# Editing a nanobody against a KTSC domain protein

The target is a KTSC domain-containing protein from Amygdalobacter, possibly just one domain of it.

Target: MYSLIGKEVHHINLGYGRIRSIKGAYIEVMFEGKAKYFQYPAAFLNLLTMTDSNGADYIRQVLRDYQLAQAKK

Starting nanobody: QVQLQESGGGLVQAGGSLRLSCKASGITLSYYVTTWYRQAPGKERELVALIFGTNTKYTVDSVKGRFTISRDNVQNTVYLEMNNLKPEDTAVYYCNADDEATGVEYWGQGTQVTVSS

The two are predicted to dock like this:
Amino acid sequence: MYSLIGKEVHHINLGYGRIRSIKGAYIEVMFEGKAKYFQYPAAFLNLLTMTDSNGADYIRQVLRDYQLAQAKK
Amino acid sequence: QVQLQESGGGLVQAGGSLRLSCKASGITLSYYVTTWYRQAPGKERELVALIFGTNTKYTVDSVKGRFTISRDNVQNTVYLEMNNLKPEDTAVYYCNADDEATGVEYWGQGTQVTVSS
């Protein structure tokens, strides 16, 4: 079972950060000791990238499901 | 010039209510993740509630059901409606606006909330 908590991400402008928690529809990511909040999973479409390959595979599936759900609306 | 100005703080009896306002100038709040934080003496600043987009909200468990975040786009103002206040809610409350794409953020100066028993 894969967990995002504790995993590294890269943000297009902020560089590398680490996922601390998921809070409802938001993901909390730590960048140099400072908490930032992003829409989850939407931020992974264009702002955040998982750096580990298992994480990237996990997010790819999450985004596929998210985009299918958005297309039905 | 960007400014965030909090208001609505004060002294209130336990069980009472307050509404905090964060009025922004120089930016449009609906483009930012807008957050209320609070900091009690001797404690770290902590998340209270946040809002982004049309109406996506999050409120931390310790205040869930008692506090409500909302945004008025015409007034470019975010609110924190606080009901059933408790002494442990005593803190300086800060408004923050954060652009998730650029990472640029702005802070207000804070407003004091004091809840007496």
């Amino acid at each position: 079972m894969y967990s995002l908590i504790g995993k590294e991400v890269h943000h297009i402008n902020l560089g590398y950060g680490r996922i601390r928690s998921i809070k409802g529809a938001y993901i909390e990511v730590m960048f140099e000791g400072k908490a930032k909040y992003f829409q989850y999973p939407a931020a992974f479409l264009n702002l955040l990238t998982m750096t580990d390959s298992n994480g990237a595979d996990y997010i790819r599936q999450v985004l596929r499901d998210y985009q299918l759900a958005q297309a039905k609306k | 010039q960007v400014q965030l100005q909090e208001s609505g703080g004060g002294l209130v009896q336990a069980g009472g209510s307050l509404r905090l306002s964060c009025k922004a100038s120089g930016i449009t709040l609906s483009y930012y993740v807008t957050t209320w934080y609070r900091q009690a003496p001797g404690k770290e600043r902590e998340l209270v509630a946040l809002i982004f987009g049309t109406n996506t909200k999050y409120t931390v468990d310790s205040v869930k059901g008692r506090f409500t975040i909302s945004r008025d786009n015409v007034q470019n103002t975010v609110y924190l409606e606080m009901n059933n206040l408790k002494p442990e809610d005593t803190a300086v409350y800060y408004c923050n606006a954060d652009d998730e794409a650029t990472g640029v953020e702005y802070w207000g100066q804070g407003t004091q909330v004091t809840v007496s028993s």

The site spans target strands carrying Lys23, Tyr26 and Lys36 through Gln39, plus the stretch from His11 to Leu14. Numbering runs sequentially along each chain, and all edits are in the nanobody. Every structure and outcome here is predicted; binding has not been measured.

## T34V/N55T

Neither Thr34 in CDR1 nor Asn55 in CDR2 steadily touches the target. What do valine and threonine do here?

The modelled interaction is essentially unchanged, and the start remains the running best. Neither replacement gains a steady contact.

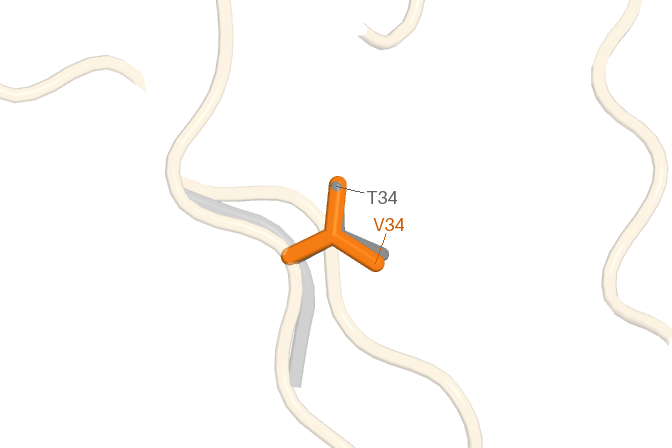
T34V, with no target residue near enough to draw; close-ups show old side chains gray, new ones orange and target residues blue. The close-ups each come from a single predicted structure, whose polar contacts are dashed; the description keeps to bonds found in a majority of the models.

## L50N/E100L

Leu50 in CDR2 rests against target Tyr26 and Tyr37. Glu100 in CDR3 hydrogen-bonds to target His11 and Gln39 and contacts target Phe38 and Leu47. What if the polar and nonpolar roles swap?

The modelled interaction gets much weaker, with no reliable placement of the nanobody. Losing either aromatic packing or hydrogen bonds could be responsible.

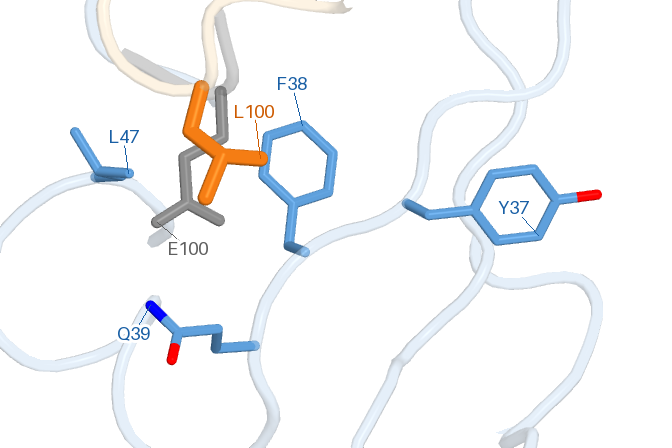
E100L with target Tyr37, Phe38, Gln39 and Leu47.

## T102F/G103I

In CDR3, Thr102 grazes target Asn13 and Leu14, while Gly103 makes a backbone hydrogen bond to target Lys36. How do larger, hydrophobic residues fare?

They make the modelled interaction much weaker and leave the pose uncertain. The loop may need glycine's small size or flexibility.

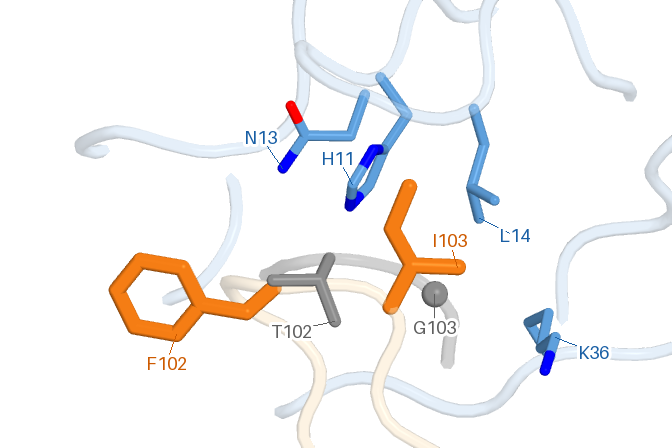
T102F/G103I with target His11, Asn13, Leu14 and Lys36.

## Y58F/T102P

Tyr58 in CDR2 lies against target Lys23, Gly24 and Tyr26; Thr102 has only glancing contacts. What follows from removing the tyrosine's hydroxyl and putting proline at 102?

A much weaker modelled interaction follows, without a dependable pose. Proline could distort CDR3, but the hydroxyl may also matter.

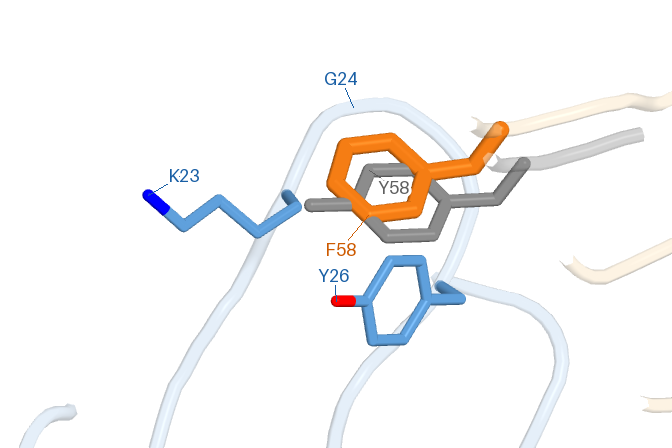
Y58F with target Lys23, Gly24 and Tyr26.

## L50Q/Y58E

Leu50 and Tyr58 both press against target Tyr26. What happens when they become glutamine and glutamate?

The modelled interaction weakens sharply. Gln50 keeps only target Tyr37, and Glu58 keeps only target Tyr26, adding a backbone hydrogen bond. The nanobody's framework Leu47 also loses target Lys23. Polar chains probably cover this patch less well.

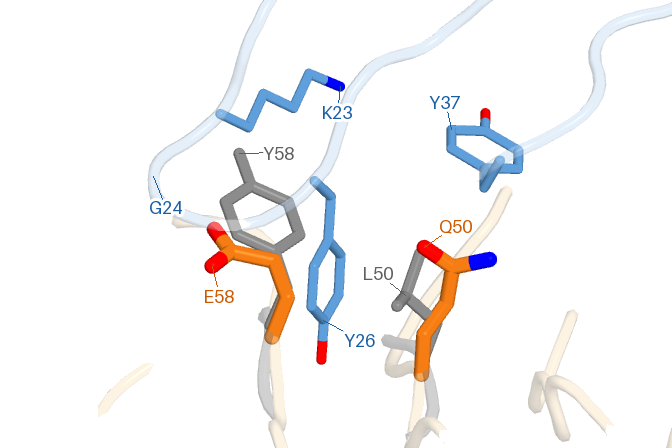
L50Q/Y58E with target Lys23, Gly24, Tyr26 and Tyr37.

## T56P/E105D

Thr56 in CDR2 touches target Tyr26 and bonds to it through the backbone. Glu105 in CDR3 forms salt bridges with target Lys34 and Lys36. What do proline and a shorter acid bring?

The modelled interaction gets stronger, making this variant the running best. Pro56 keeps the backbone bond and meets target Ala25, while Asn55 now engages target Ala25 and Tyr26. Asp105 only brushes target Lys36, so a better-shaped CDR2 is the likelier explanation, though neither edit is isolated.

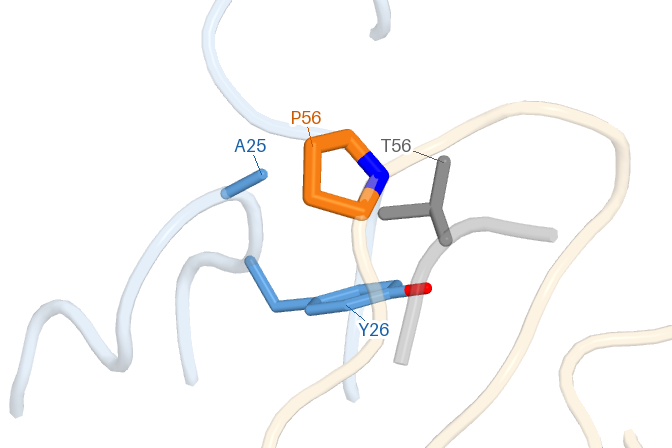
T56P with target Ala25 and Tyr26.

## K57R/Y58F/D98K/D105N

Lys57 skims target Tyr26, and Tyr58 contacts target Lys23 and Tyr26. Asp98 in CDR3 pairs with target Lys36, which Asp105 brushes. What comes of replacing all four?

The modelled interaction is far weaker, and no clear pose emerges. Removing two acids and adding a lysine near target Lys36 plausibly turns attraction into repulsion.

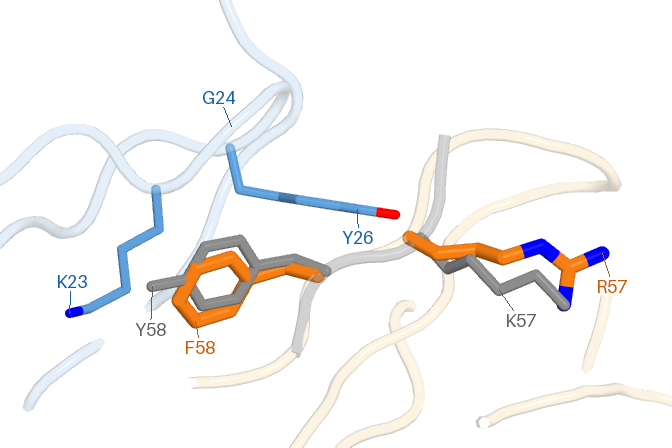
K57R/Y58F with target Lys23, Gly24 and Tyr26.

## T54G/P56T/E100Q/D105E

Thr54 has no steady contact, Pro56 meets target Ala25 and Tyr26, Glu100 bonds to target His11 and Gln39, and Asp105 brushes target Lys36. What if 56 and 105 revert while 54 becomes glycine and 100 glutamine?

The modelled interaction gets much weaker. Glu105 regains both salt bridges, but Gln100 loses target Gln39, and both Thr56 and the nanobody's Phe52 lack their backbone bonds to target Tyr26. The bridges apparently cannot compensate.

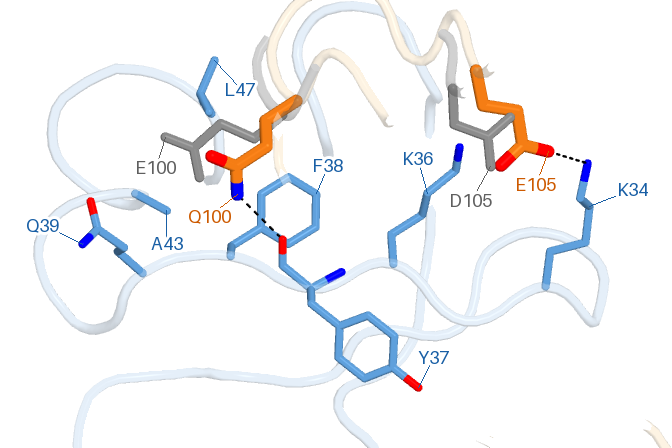
E100Q/D105E with target Lys34, Lys36, Phe38 and Gln39.

## P56F/Y58F

Pro56 sits against target Ala25, and Tyr58 against target Lys23 and Tyr26. How does phenylalanine do at both positions?

The result is a far weaker modelled interaction. Both rings touch the target, yet backbone bonds from positions 52 and 56 to target Tyr26 vanish, as does Asn55's bond to target Ala25. Loop shape may matter more than added hydrophobic surface.

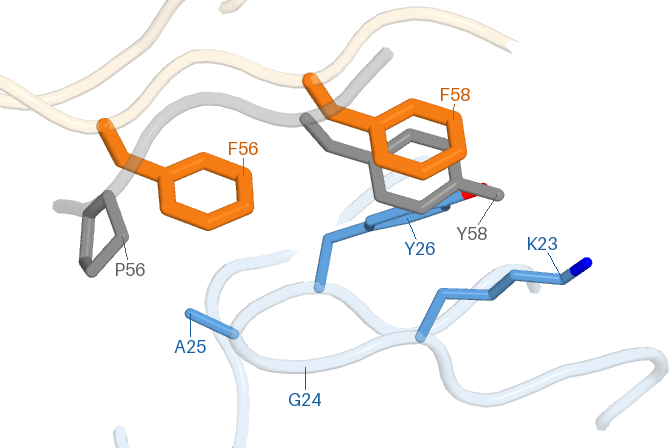
P56F/Y58F with target Lys23, Gly24, Ala25 and Tyr26.

## N55G/E100Q

Asn55 engages target Ala25 and Tyr26, while Glu100 bonds to both backbone and side chain of target Gln39. What do glycine and glutamine change?

The modelled interaction gets weaker. Gly55 has no steady contact, Gln100 trades target Gln39 for the backbone of target Tyr37, and Phe52 loses its backbone bond. Either edit could shift the nanobody.

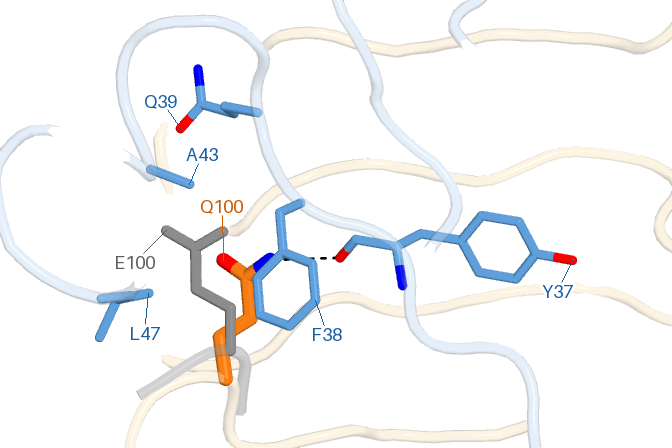
E100Q with target Tyr37, Phe38, Gln39 and Leu47.

## V33L/N55T/K57P/E100T

Val33 in CDR1 grazes target Tyr37, and Lys57 grazes target Tyr26. Asn55 bonds to target Ala25, and Glu100 to target His11 and Gln39. How does this set of edits fare?

It makes the modelled interaction stronger and becomes the running best. Leu33 reaches both target tyrosines, while Pro57 stays peripheral. Thr100 keeps target His11 and Phe38 but releases target Gln39; Thr55 now bonds to that glutamine and to target Tyr26. Fuller packing and a stiffer CDR2 may both contribute, but no single edit can be credited.

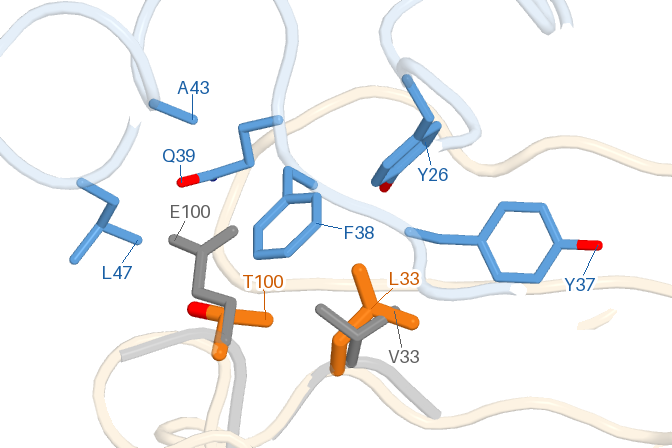
V33L/E100T with target Tyr26, Tyr37, Phe38 and Gln39.

## F52S/P56D/Y58S/T100V

Phe52 in CDR2 covers target Tyr26 and Gln39, Pro56 bonds to target Tyr26, and Tyr58 again spans target Lys23, Gly24 and Tyr26. Thr100 touches target His11 and Phe38. What do three small polar residues and a valine do?

They leave the modelled interaction much weaker. Ser52 gains a bond to target Gln39, Asp56 keeps its backbone bond, and Val100 adds target Leu47. However, Ser58 retains only target Tyr26, and losing two aromatic rings probably outweighs the gains.

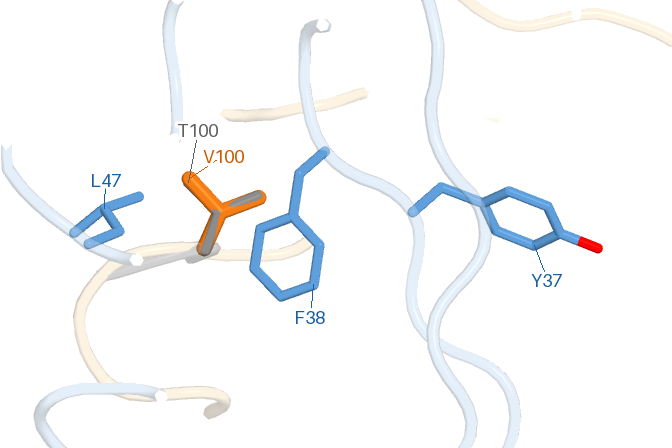
T100V with target Tyr37, Phe38 and Leu47.

## Y58E/T102Y

Tyr58 contacts target Lys23, Gly24 and Tyr26, while Thr102 skims target Asn13 and Leu14. What happens with an acid at 58 and a ring at 102?

The modelled interaction weakens. Tyr102 settles against target Asn13, while Glu58 loses target Gly24 and touches target Lys23 without a salt bridge. A flat ring may suit position 58 better.

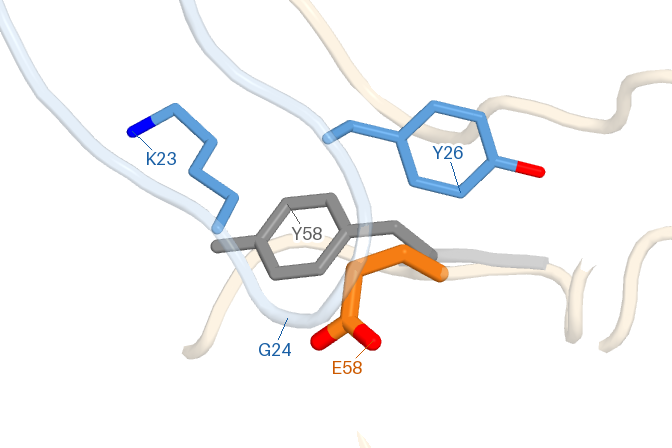
Y58E with target Lys23, Gly24 and Tyr26.

## F52G/Y58N

The rings of Phe52 and Tyr58 both contact target Tyr26. What if glycine and asparagine replace them?

The modelled interaction becomes far weaker. Gly52 keeps only its backbone bond. Asn58 still touches target Tyr26 and bonds to the backbone of target Lys23, but that seems a poor substitute for aromatic packing.

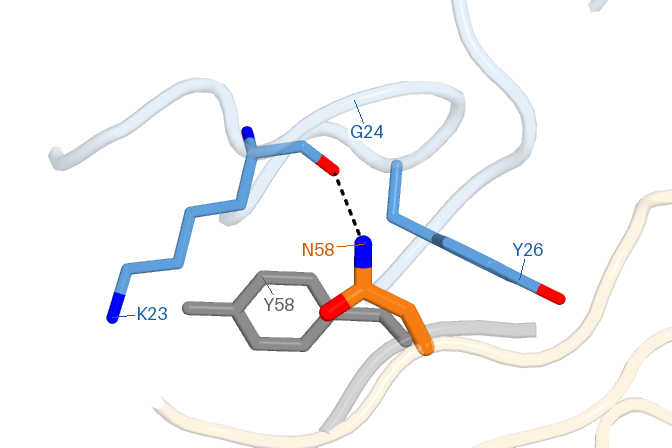
Y58N with target Lys23, Gly24 and Tyr26.

## F52G/T100Q

Phe52 lies over target Tyr26 and Gln39, and Thr100 meets target His11 and Phe38. How does glycine at 52 fare alongside a longer polar chain at 100?

The modelled interaction gets weaker. Gln100 adds hydrogen bonds to target Gln39, but Gly52 offers no packing. The smaller setback than with F52G/Y58N suggests that keeping Tyr58, gaining those bonds, or both, cushions the loss.

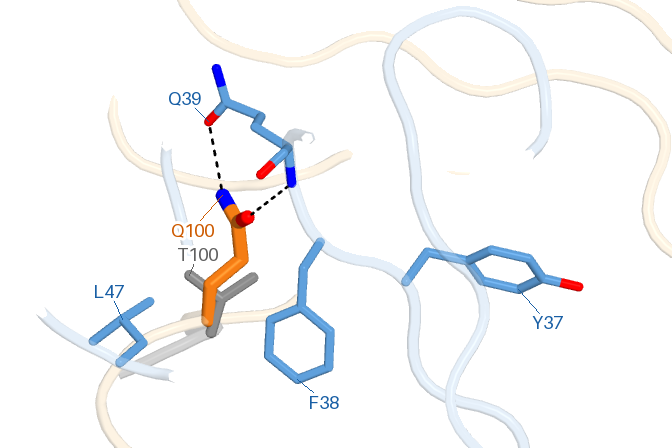
T100Q with target Tyr37, Phe38, Gln39 and Leu47.

## P57I/D98W/T102L/G103F

Pro57 and Thr102 touch the target only lightly, while Asp98 and Gly103 both engage target Lys36. What do four bulky hydrophobic residues do?

The modelled interaction is much weaker, and the nanobody's placement is unresolved. Losing the salt bridge and crowding CDR3 are plausible causes.

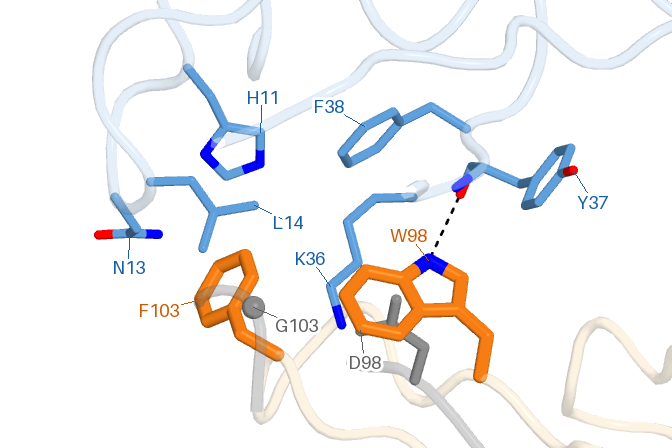
D98W/G103F with target His11, Asn13, Lys36, Tyr37 and Phe38.

## The resulting design

The best design overall carries V33L/N55T/T56P/K57P/E100T/E105D. Its modelled interaction is much stronger than the start's, and its interface is confidently predicted, with Asp105 now forming a salt bridge to target Lys36.

Final nanobody: QVQLQESGGGLVQAGGSLRLSCKASGITLSYYLTTWYRQAPGKERELVALIFGTTPPYTVDSVKGRFTISRDNVQNTVYLEMNNLKPEDTAVYYCNADDTATGVDYWGQGTQVTVSS

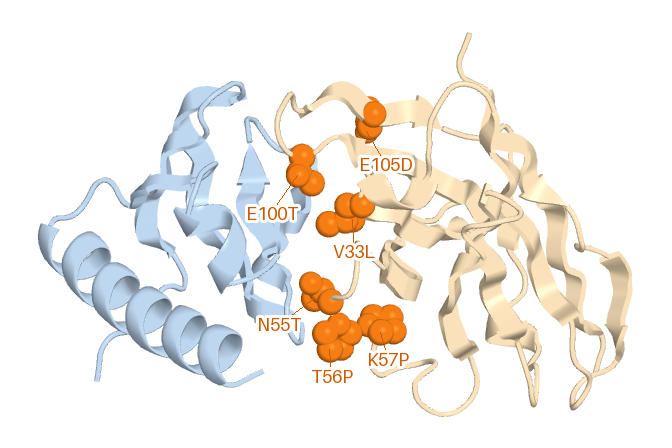
The final complex, with the target pale blue, the nanobody pale orange and changed side chains as orange spheres.

## What this target wants

The predictions favor hydrophobic and aromatic cover around target Tyr26 and Tyr37, supplied by the nanobody's Leu33, Leu47, Leu50, Phe52 and Tyr58. In CDR2, they favor Thr55, Pro56 and Pro57, with backbone bonds from positions 52, 55 and 56 to target Tyr26. In CDR3, they favor acids at 98 and 105 facing target Lys36, glycine at 103, and a compact threonine at 100 against target Phe38, with backbone bonds from 100 and 101 to target His11 and Asn13.

They argue against polar replacements at 50, stripping the ring from 52, bulk at 102 or 103, and positive charge at 98. Every variant replacing Tyr58, even with phenylalanine, has a weaker modelled interaction. Because edits always come in groups, these preferences for individual positions remain inferences.